# Fitting a nanobody to the helices and strand of a bacterial toxin

A site made of both helix and strand poses a mixed chemical problem. Backbone groups need well-aligned hydrogen bond partners, while leucines and valines lie among charged side chains that are costly to pull out of water. Our target, a RelE/ParE family toxin from a type II toxin-antitoxin system of Planctomycetia, presents such a surface.

Target sequence: MKYEVVLSLEAVEDVLRITITSQAKAEVVKAAKQIQEALCDDPAGAGEHLSEGLYFIDREPLRGFYTIDKDEMTVEIVQVKLV

Starting nanobody: QVQLVESGGGLVQAGDSLRLSCAASGRTRSILDMAWFRQAPGKEREFVAAINRKLGITYYADSVRGRFTISKDNAKNTVNLRMNSLKSEDTAIYYCAASKGVQIDDTFPPEEFDYWGQGTQVTVSS

Here is the predicted structure of the unmutated complex.
Amino acid sequence: MKYEVVLSLEAVEDVLRITITSQAKAEVVKAAKQIQEALCDDPAGAGEHLSEGLYFIDREPLRGFYTIDKDEMTVEIVQVKLV
Amino acid sequence: QVQLVESGGGLVQAGDSLRLSCAASGRTRSILDMAWFRQAPGKEREFVAAINRKLGITYYADSVRGRFTISKDNAKNTVNLRMNSLKSEDTAIYYCAASKGVQIDDTFPPEEFDYWGQGTQVTVSS
Repeated sequence: MKYEVVLSLEAVEDVLRITITSQAKAEVVKAAKQIQEALCDDPAGAGEHLSEGLYFIDREPLRGFYTIDKDEMTVEIVQVKLV
Repeated sequence: QVQLVESGGGLVQAGDSLRLSCAASGRTRSILDMAWFRQAPGKEREFVAAINRKLGITYYADSVRGRFTISKDNAKNTVNLRMNSLKSEDTAIYYCAASKGVQIDDTFPPEEFDYWGQGTQVTVSS
């Protein structure tokens, strides 16, 4: 693995909130893991550019918003929403 | 990569207390949950306790609730298990485990954990 994928406190809270209220909790947990795994190798290619420095990626039912720090080899997921 | 090292195991008498520690090293920023599991001879590995590192939410197996306390020290990247009122049925190898995923139910299946320590033996004699 090349990039360390980290969730911000807000992103962790988002995933928990979505999971607690979901009728398909296992799908939410699986999607969150899929987002993390997708961003390890080529985070700029895996998702879509939204604005300066901000990207998003979808793994149904989740959209993850993230930033890439090439110097630290870190991806930070800063927010998660339902799609 | 994350490496987990357990310490603090040993031989104690029933009713005694013991404190286990798990030190994490490597790319630890990606870890969201840390947990203790245990395995007695001839039995499957079972969940003991878990803690979410960002929020501090704790979970316990029914068999240890009220007797064991899980806590974290994020500055040292350690998780501790304080075990009070030990019983002979607590005898097991205790394993530290870590996951990059958020765990939201109280089952904590072992296959959801990405990293495992080598284990530390706890033996409780009557």

All structures and binding effects here are computed, not measured. Numbering runs sequentially along each chain, without an antibody scheme. Each variant is built on the best design so far, called the parent, and every change is in the nanobody, whose binding loops are CDR1, CDR2 and CDR3.

## R27Y+R29G+S30G+L32F

Predicted affinity declines from the parent with R27Y+R29G+S30G+L32F. The original CDR1 hydrogen bonds to target K2 and E4 and rests against target L7. The variant cannot be placed reliably, so any explanation is tentative, but the glycines may loosen the loop.

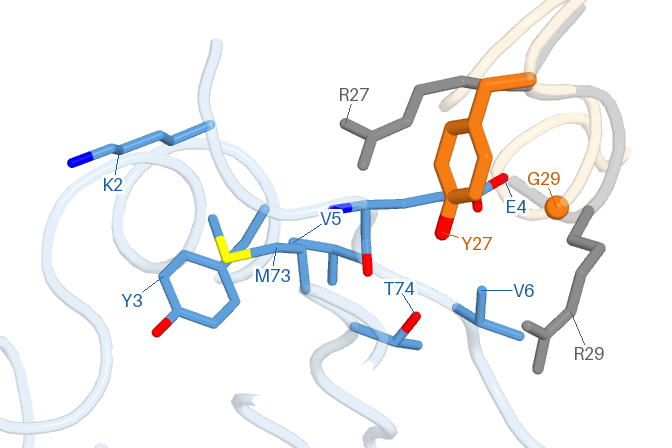
R27Y+R29G overlaid on the parent's pose near target K2, E4 and V6, with old side chains gray, new ones orange and target residues blue. Only one of the repeated predictions is pictured each time, with dashes for its possible hydrogen bonds; some don't hold up in repeat predictions, and the text doesn't count them.

## G101F

The G101F variant is expected to gain affinity. Glycine in CDR3 only grazes target K33 and Q36, whereas phenylalanine packs against both. Those polar side chains have hydrocarbon stems, which likely offer the ring a resting surface. G101F is carried forward.

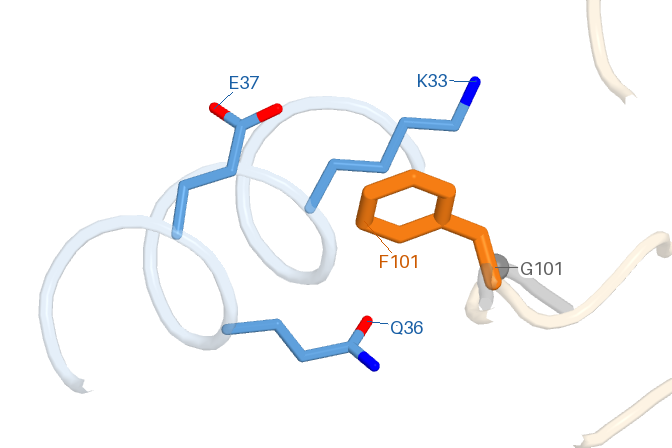
G101F beside target K33, Q36 and E37.

## S30D+L32V+L55E+K100L

Versus the parent, S30D+L32V+L55E+K100L is predicted to be the weaker binder. The nanobody adopts a different pose, with L100 against target L50, F56, R63 and F65. Its L55 had covered target L9, V12 and E13, while E55 finds no lasting partner. A carboxylate plausibly suits that greasy, partly acidic patch poorly, though the other changes may contribute.

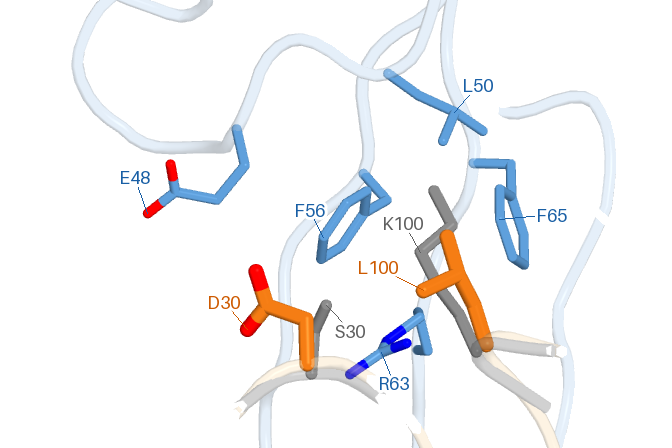
K100L+S30D near target L50, F56, R63 and F65, with the parent overlaid on the new pose.

## R29K

Modelled affinity stays about level with R29K. Both residues hydrogen bond to target E4 through their own backbone, which may be why the swap matters little. The parent keeps R29.

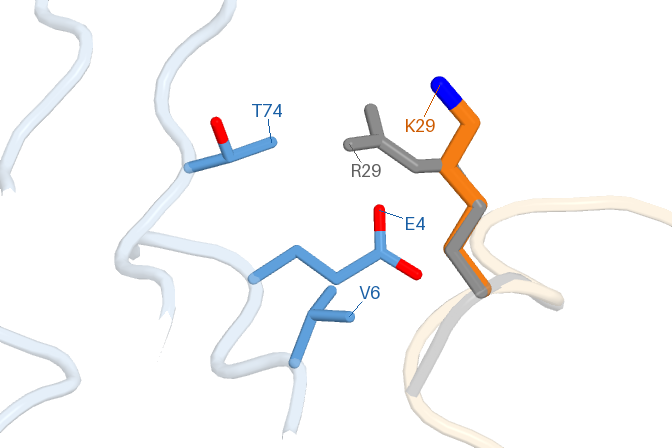
R29K near target E4, V6 and T74.

## L32V+I104V

The L32V+I104V variant is predicted to gain a great deal of affinity. Binder position 32 trades target L7 for V12, and position 104 keeps target L16 and T19 while releasing V29. Elsewhere, binder R29 gains target V6 and binder V102 gains target V12. Smaller side chains may let the loops settle closer, though neither change can be credited alone. Both are carried forward.

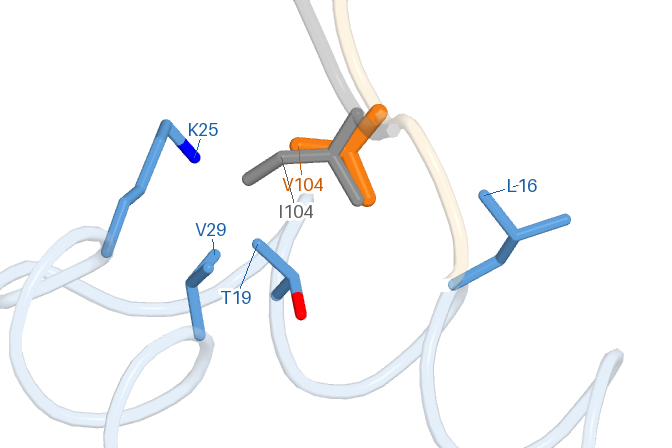
I104V among target L16, T19, K25 and V29.

## F101G+V104I

Against the parent, F101G+V104I is computed to be a far weaker binder. Isoleucine reaches the same target residues as valine, L16 and T19, but glycine gives up the packing on target K33 and Q36. This variant is simply the starting design plus L32V, so that change alone cannot account for the progress so far.

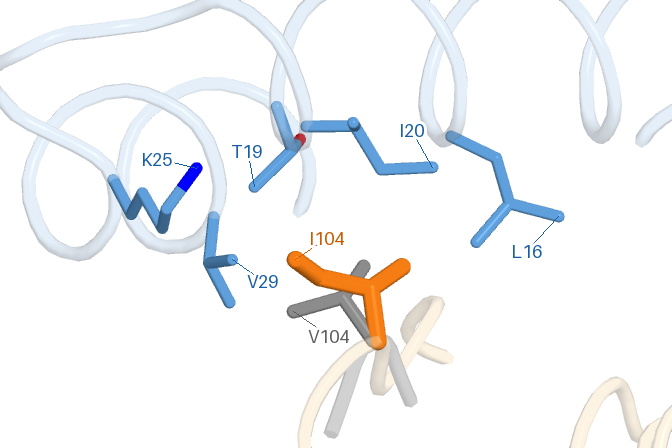
V104I near target L16, T19, I20 and V29.

## R27K+R29V+L55Y+F101Q

Predicted affinity falls steeply with R27K+R29V+L55Y+F101Q. The replaced residues had engaged the target around E4, V12 and K33, so all three loops are disturbed together. No trustworthy pose emerges to show which change matters most.

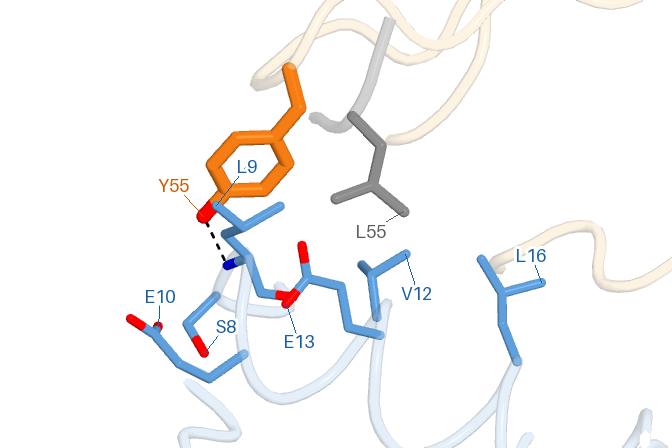
L55Y near target L9, V12, E13 and L16.

## K54R+F101G+Q103K+V104T

This variant is expected to lose much of the parent's affinity. Binder R54 retains the hydrogen bond to the target L7 backbone, and T104 still meets target L16 and T19. However, target K33 loses both the ring of binder F101 and its salt bridge to binder E112, a plausible source of the decline.

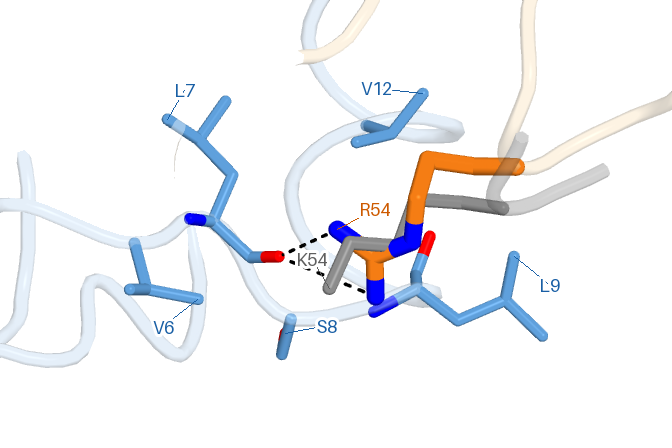
K54R beside target L7, L9 and V12.

## L55F

Versus the parent, L55F is predicted to bind far more weakly. Leucine covers target L9, V12 and E13, while phenylalanine leaves L9 and reaches L16. Binder V32 also loses target V12. The broad, rigid ring seems to fit this helix less well than a branched chain.

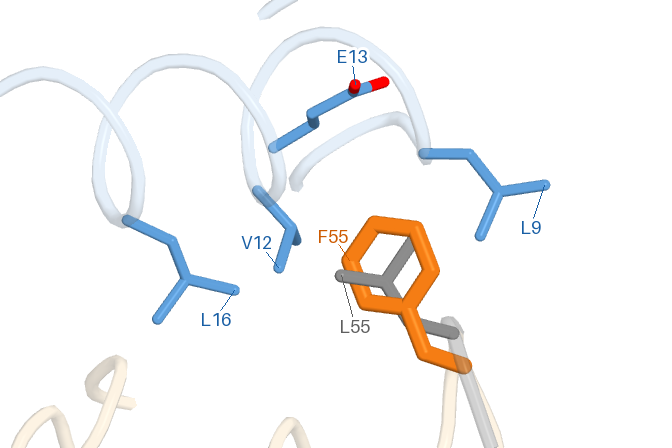
L55F against target L9, V12, E13 and L16.

## F101E

Computed affinity drops sharply with F101E. Glutamate still lies against target K33, but makes no salt bridge with it and loses target Q36. This spot apparently rewards a broad nonpolar face more than an opposite charge.

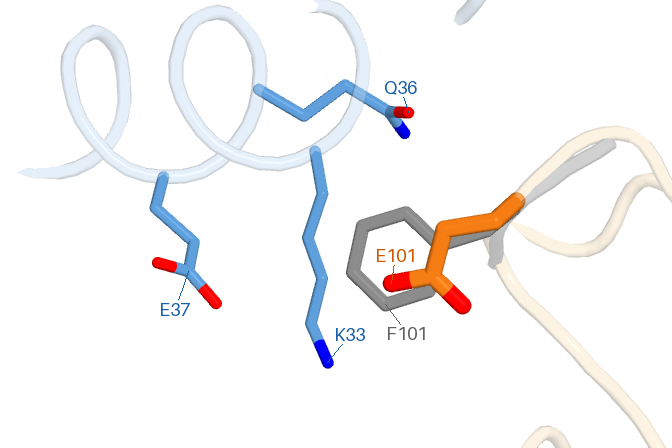
F101E beside target K33, Q36 and E37.

## R29K+S30R+K54R+I57V

This variant is predicted to lose affinity heavily. In the parent, S30 hydrogen bonds to target E4 and K54 to target L7, but the variant's placement is uncertain. R29K alone was tolerated earlier, which points toward the other changes or their combination.

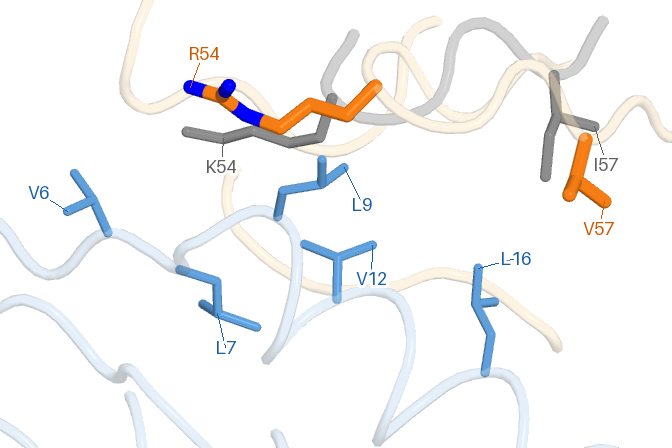
K54R+I57V near target L7, L9, V12 and L16.

## K100R

Compared with the parent, K100R is modelled as about an equally good binder. Either residue uses its backbone to hydrogen bond to target Q36, and the positive charge is conserved. The parent keeps K100.

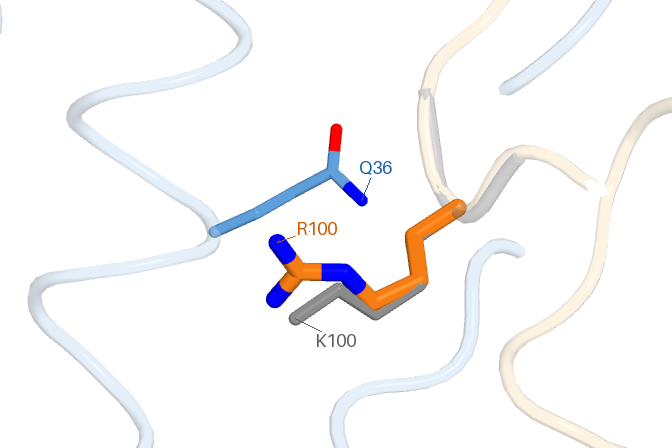
K100R beside target Q36.

## R27S+S30Y+F101L+V102I

Expected affinity falls far below the parent's with R27S+S30Y+F101L+V102I. The changes affect CDR1 where it meets target K2 and E4, the ring on target K33 and Q36, and the valine on target V12, V15 and L16. Without a dependable pose, the contacts cannot explain the loss.

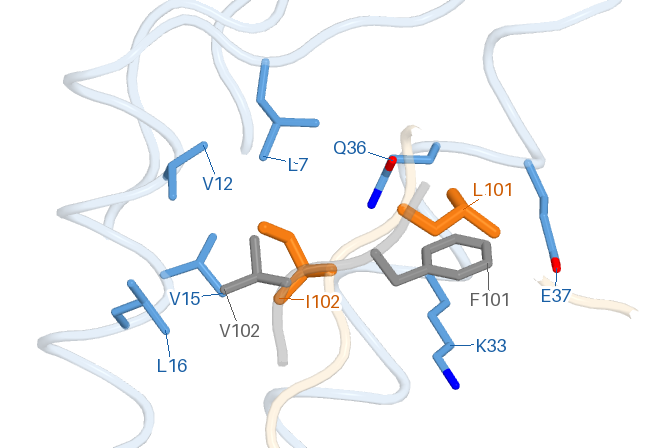
V102I+F101L near target V12, V15, L16, K33 and Q36.

## T28I+K54Y+I57L+E112L

This variant is predicted to lose a large amount of affinity. Binder K54 had hydrogen bonded to the target L7 backbone, and binder E112 had paired with target K33. Removing those charged groups may be costly, but the new pose is too uncertain to tell.

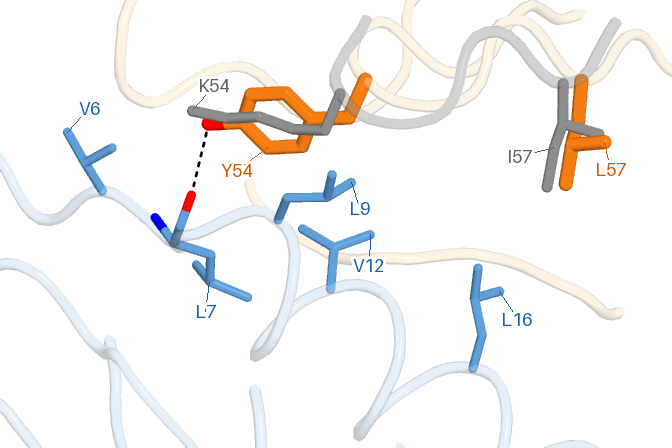
K54Y+I57L near target L7, L9, V12 and L16.

## V104A

Versus the parent, V104A is expected to bind about as well. Alanine exchanges target L16 and T19 for V29, and binder V102 loses target V12. Position 104 seems to have more than one way to seat a small side chain. The parent keeps V104.

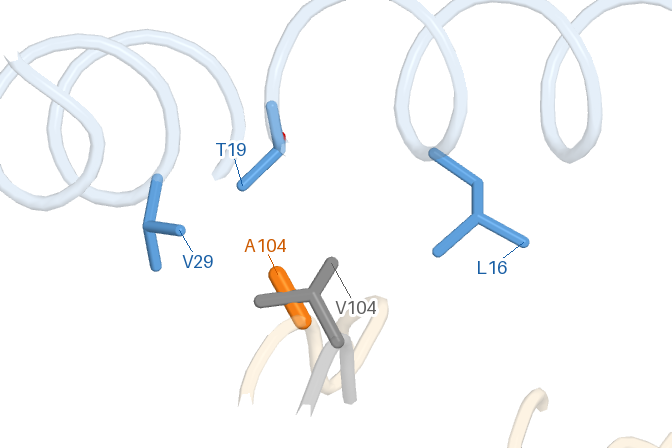
V104A among target L16, T19 and V29.

## Q103L+F108L+P109I+E112N

Predicted affinity improves with Q103L+F108L+P109I+E112N. Binder Q103 only brushed target L16, whereas L103 packs against target V29. Binder N112 replaces the salt bridge to target K33 with a hydrogen bond, and positions 108 and 109 make no persistent contact before or after.

Nearby, binder F101 gains target A32, and binder V104 moves off target L16 onto I20 and K25. CDR3 may be reseating with better nonpolar packing, although no single change is isolated. All four are carried forward.

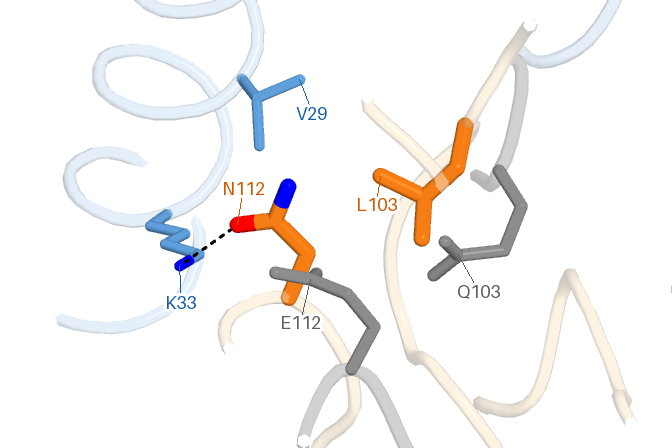
E112N+Q103L beside target V29 and K33.

## D33T

The D33T variant is expected to gain affinity. Neither residue at binder position 33 touches the target steadily, so direct contacts do not explain this. Elsewhere, binder K100 gains a hydrogen bond to target Q36, the backbone of binder E111 bonds to target K33, and binder V104 loses target I20. The effect may be indirect, through loop shape. D33T is carried forward.

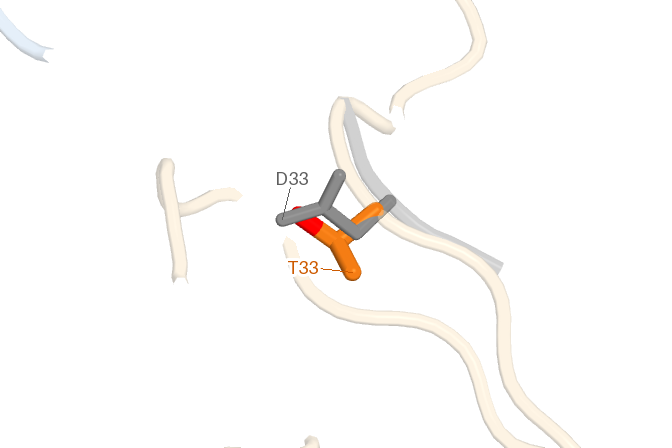
D33T, with no target residue close enough to draw.

## R29H+L55M+F101Y+N112Q

Against the parent, R29H+L55M+F101Y+N112Q is computed to be the weaker binder. Binder Y101 adds a hydrogen bond to target E37 but leaves target A32. Binder M55, Q112 and L103 lack the parent's contacts with target L9, K33 and V29, respectively. New hydrogen bonding apparently does not repay those losses.

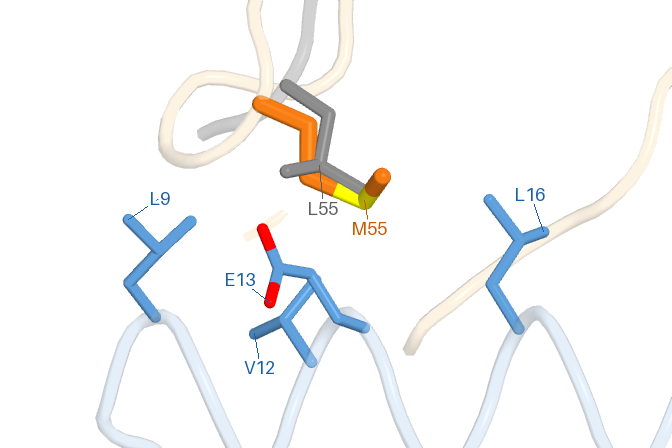
L55M against target L9, V12, E13 and L16.

## V102F

Modelled affinity declines steeply with V102F. Both residues contact target V12, V15 and L16, but binder L55 loses target L9, and the hydrogen bonds from binder K100 and E111 disappear. The larger ring may push neighboring parts of the interface out of position.

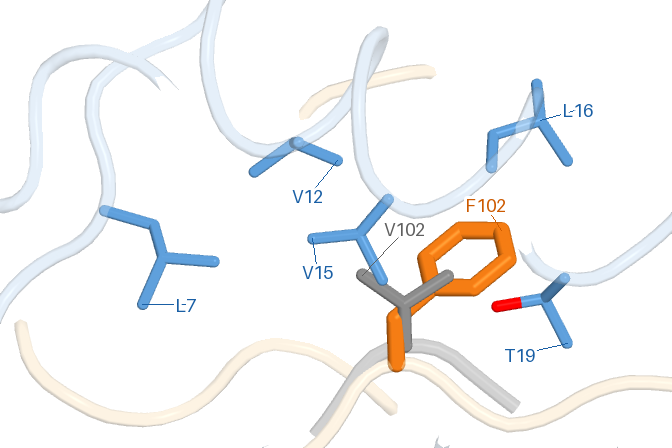
V102F among target L7, V12, V15, L16 and T19.

## The final design

The best design is the D33T variant, which carries L32V+D33T+G101F+Q103L+I104V+F108L+P109I+E112N relative to the start. It is predicted to bind far better than the starting nanobody, and its interface is modelled with confidence.

Final sequence: QVQLVESGGGLVQAGDSLRLSCAASGRTRSIVTMAWFRQAPGKEREFVAAINRKLGITYYADSVRGRFTISKDNAKNTVNLRMNSLKSEDTAIYYCAASKFVLVDDTLIPENFDYWGQGTQVTVSS

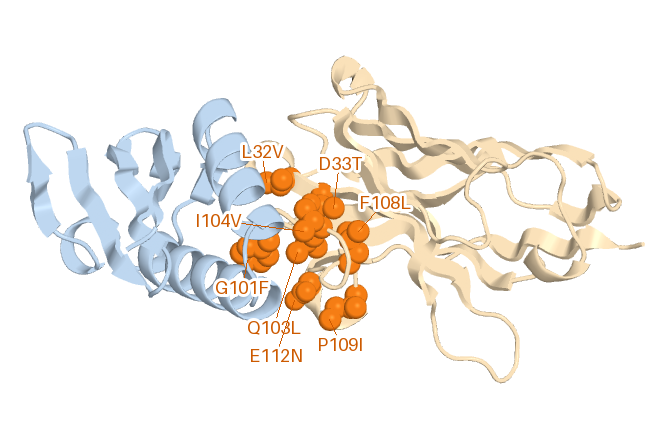
The final complex, with the target pale blue, the nanobody pale orange and side chains that differ from the start as orange spheres.

## What this target wants

The predictions favor nonpolar side chains of the right size on the target's helices. The clearest cases are phenylalanine at binder position 101 across target A32, K33 and Q36, leucine at 55 beside target L9 and V12, and valine at 102 against target V12, V15 and L16. Binder position 104 accepts valine or alanine. Valine at 32 and leucine at 103 are favored as parts of combined changes, while threonine at 33 helps without steady contact.

Around that packing, the favored designs keep hydrogen bonds from CDR1 to target K2 and E4, from binder K54 to the target L7 backbone, and from binder position 100 to target Q36. They also keep a polar partner for target K33 at binder position 112. Lysine and arginine look interchangeable at binder positions 29 and 100, where each was swapped alone.

The predictions argue against phenylalanine at binder positions 55 and 102, and against glycine or glutamate at 101. Every variant that changed CDR1 and CDR2 together also fared worse. On this surface, matching a side chain's shape to its spot appears to count for more than adding bulk or an opposite charge.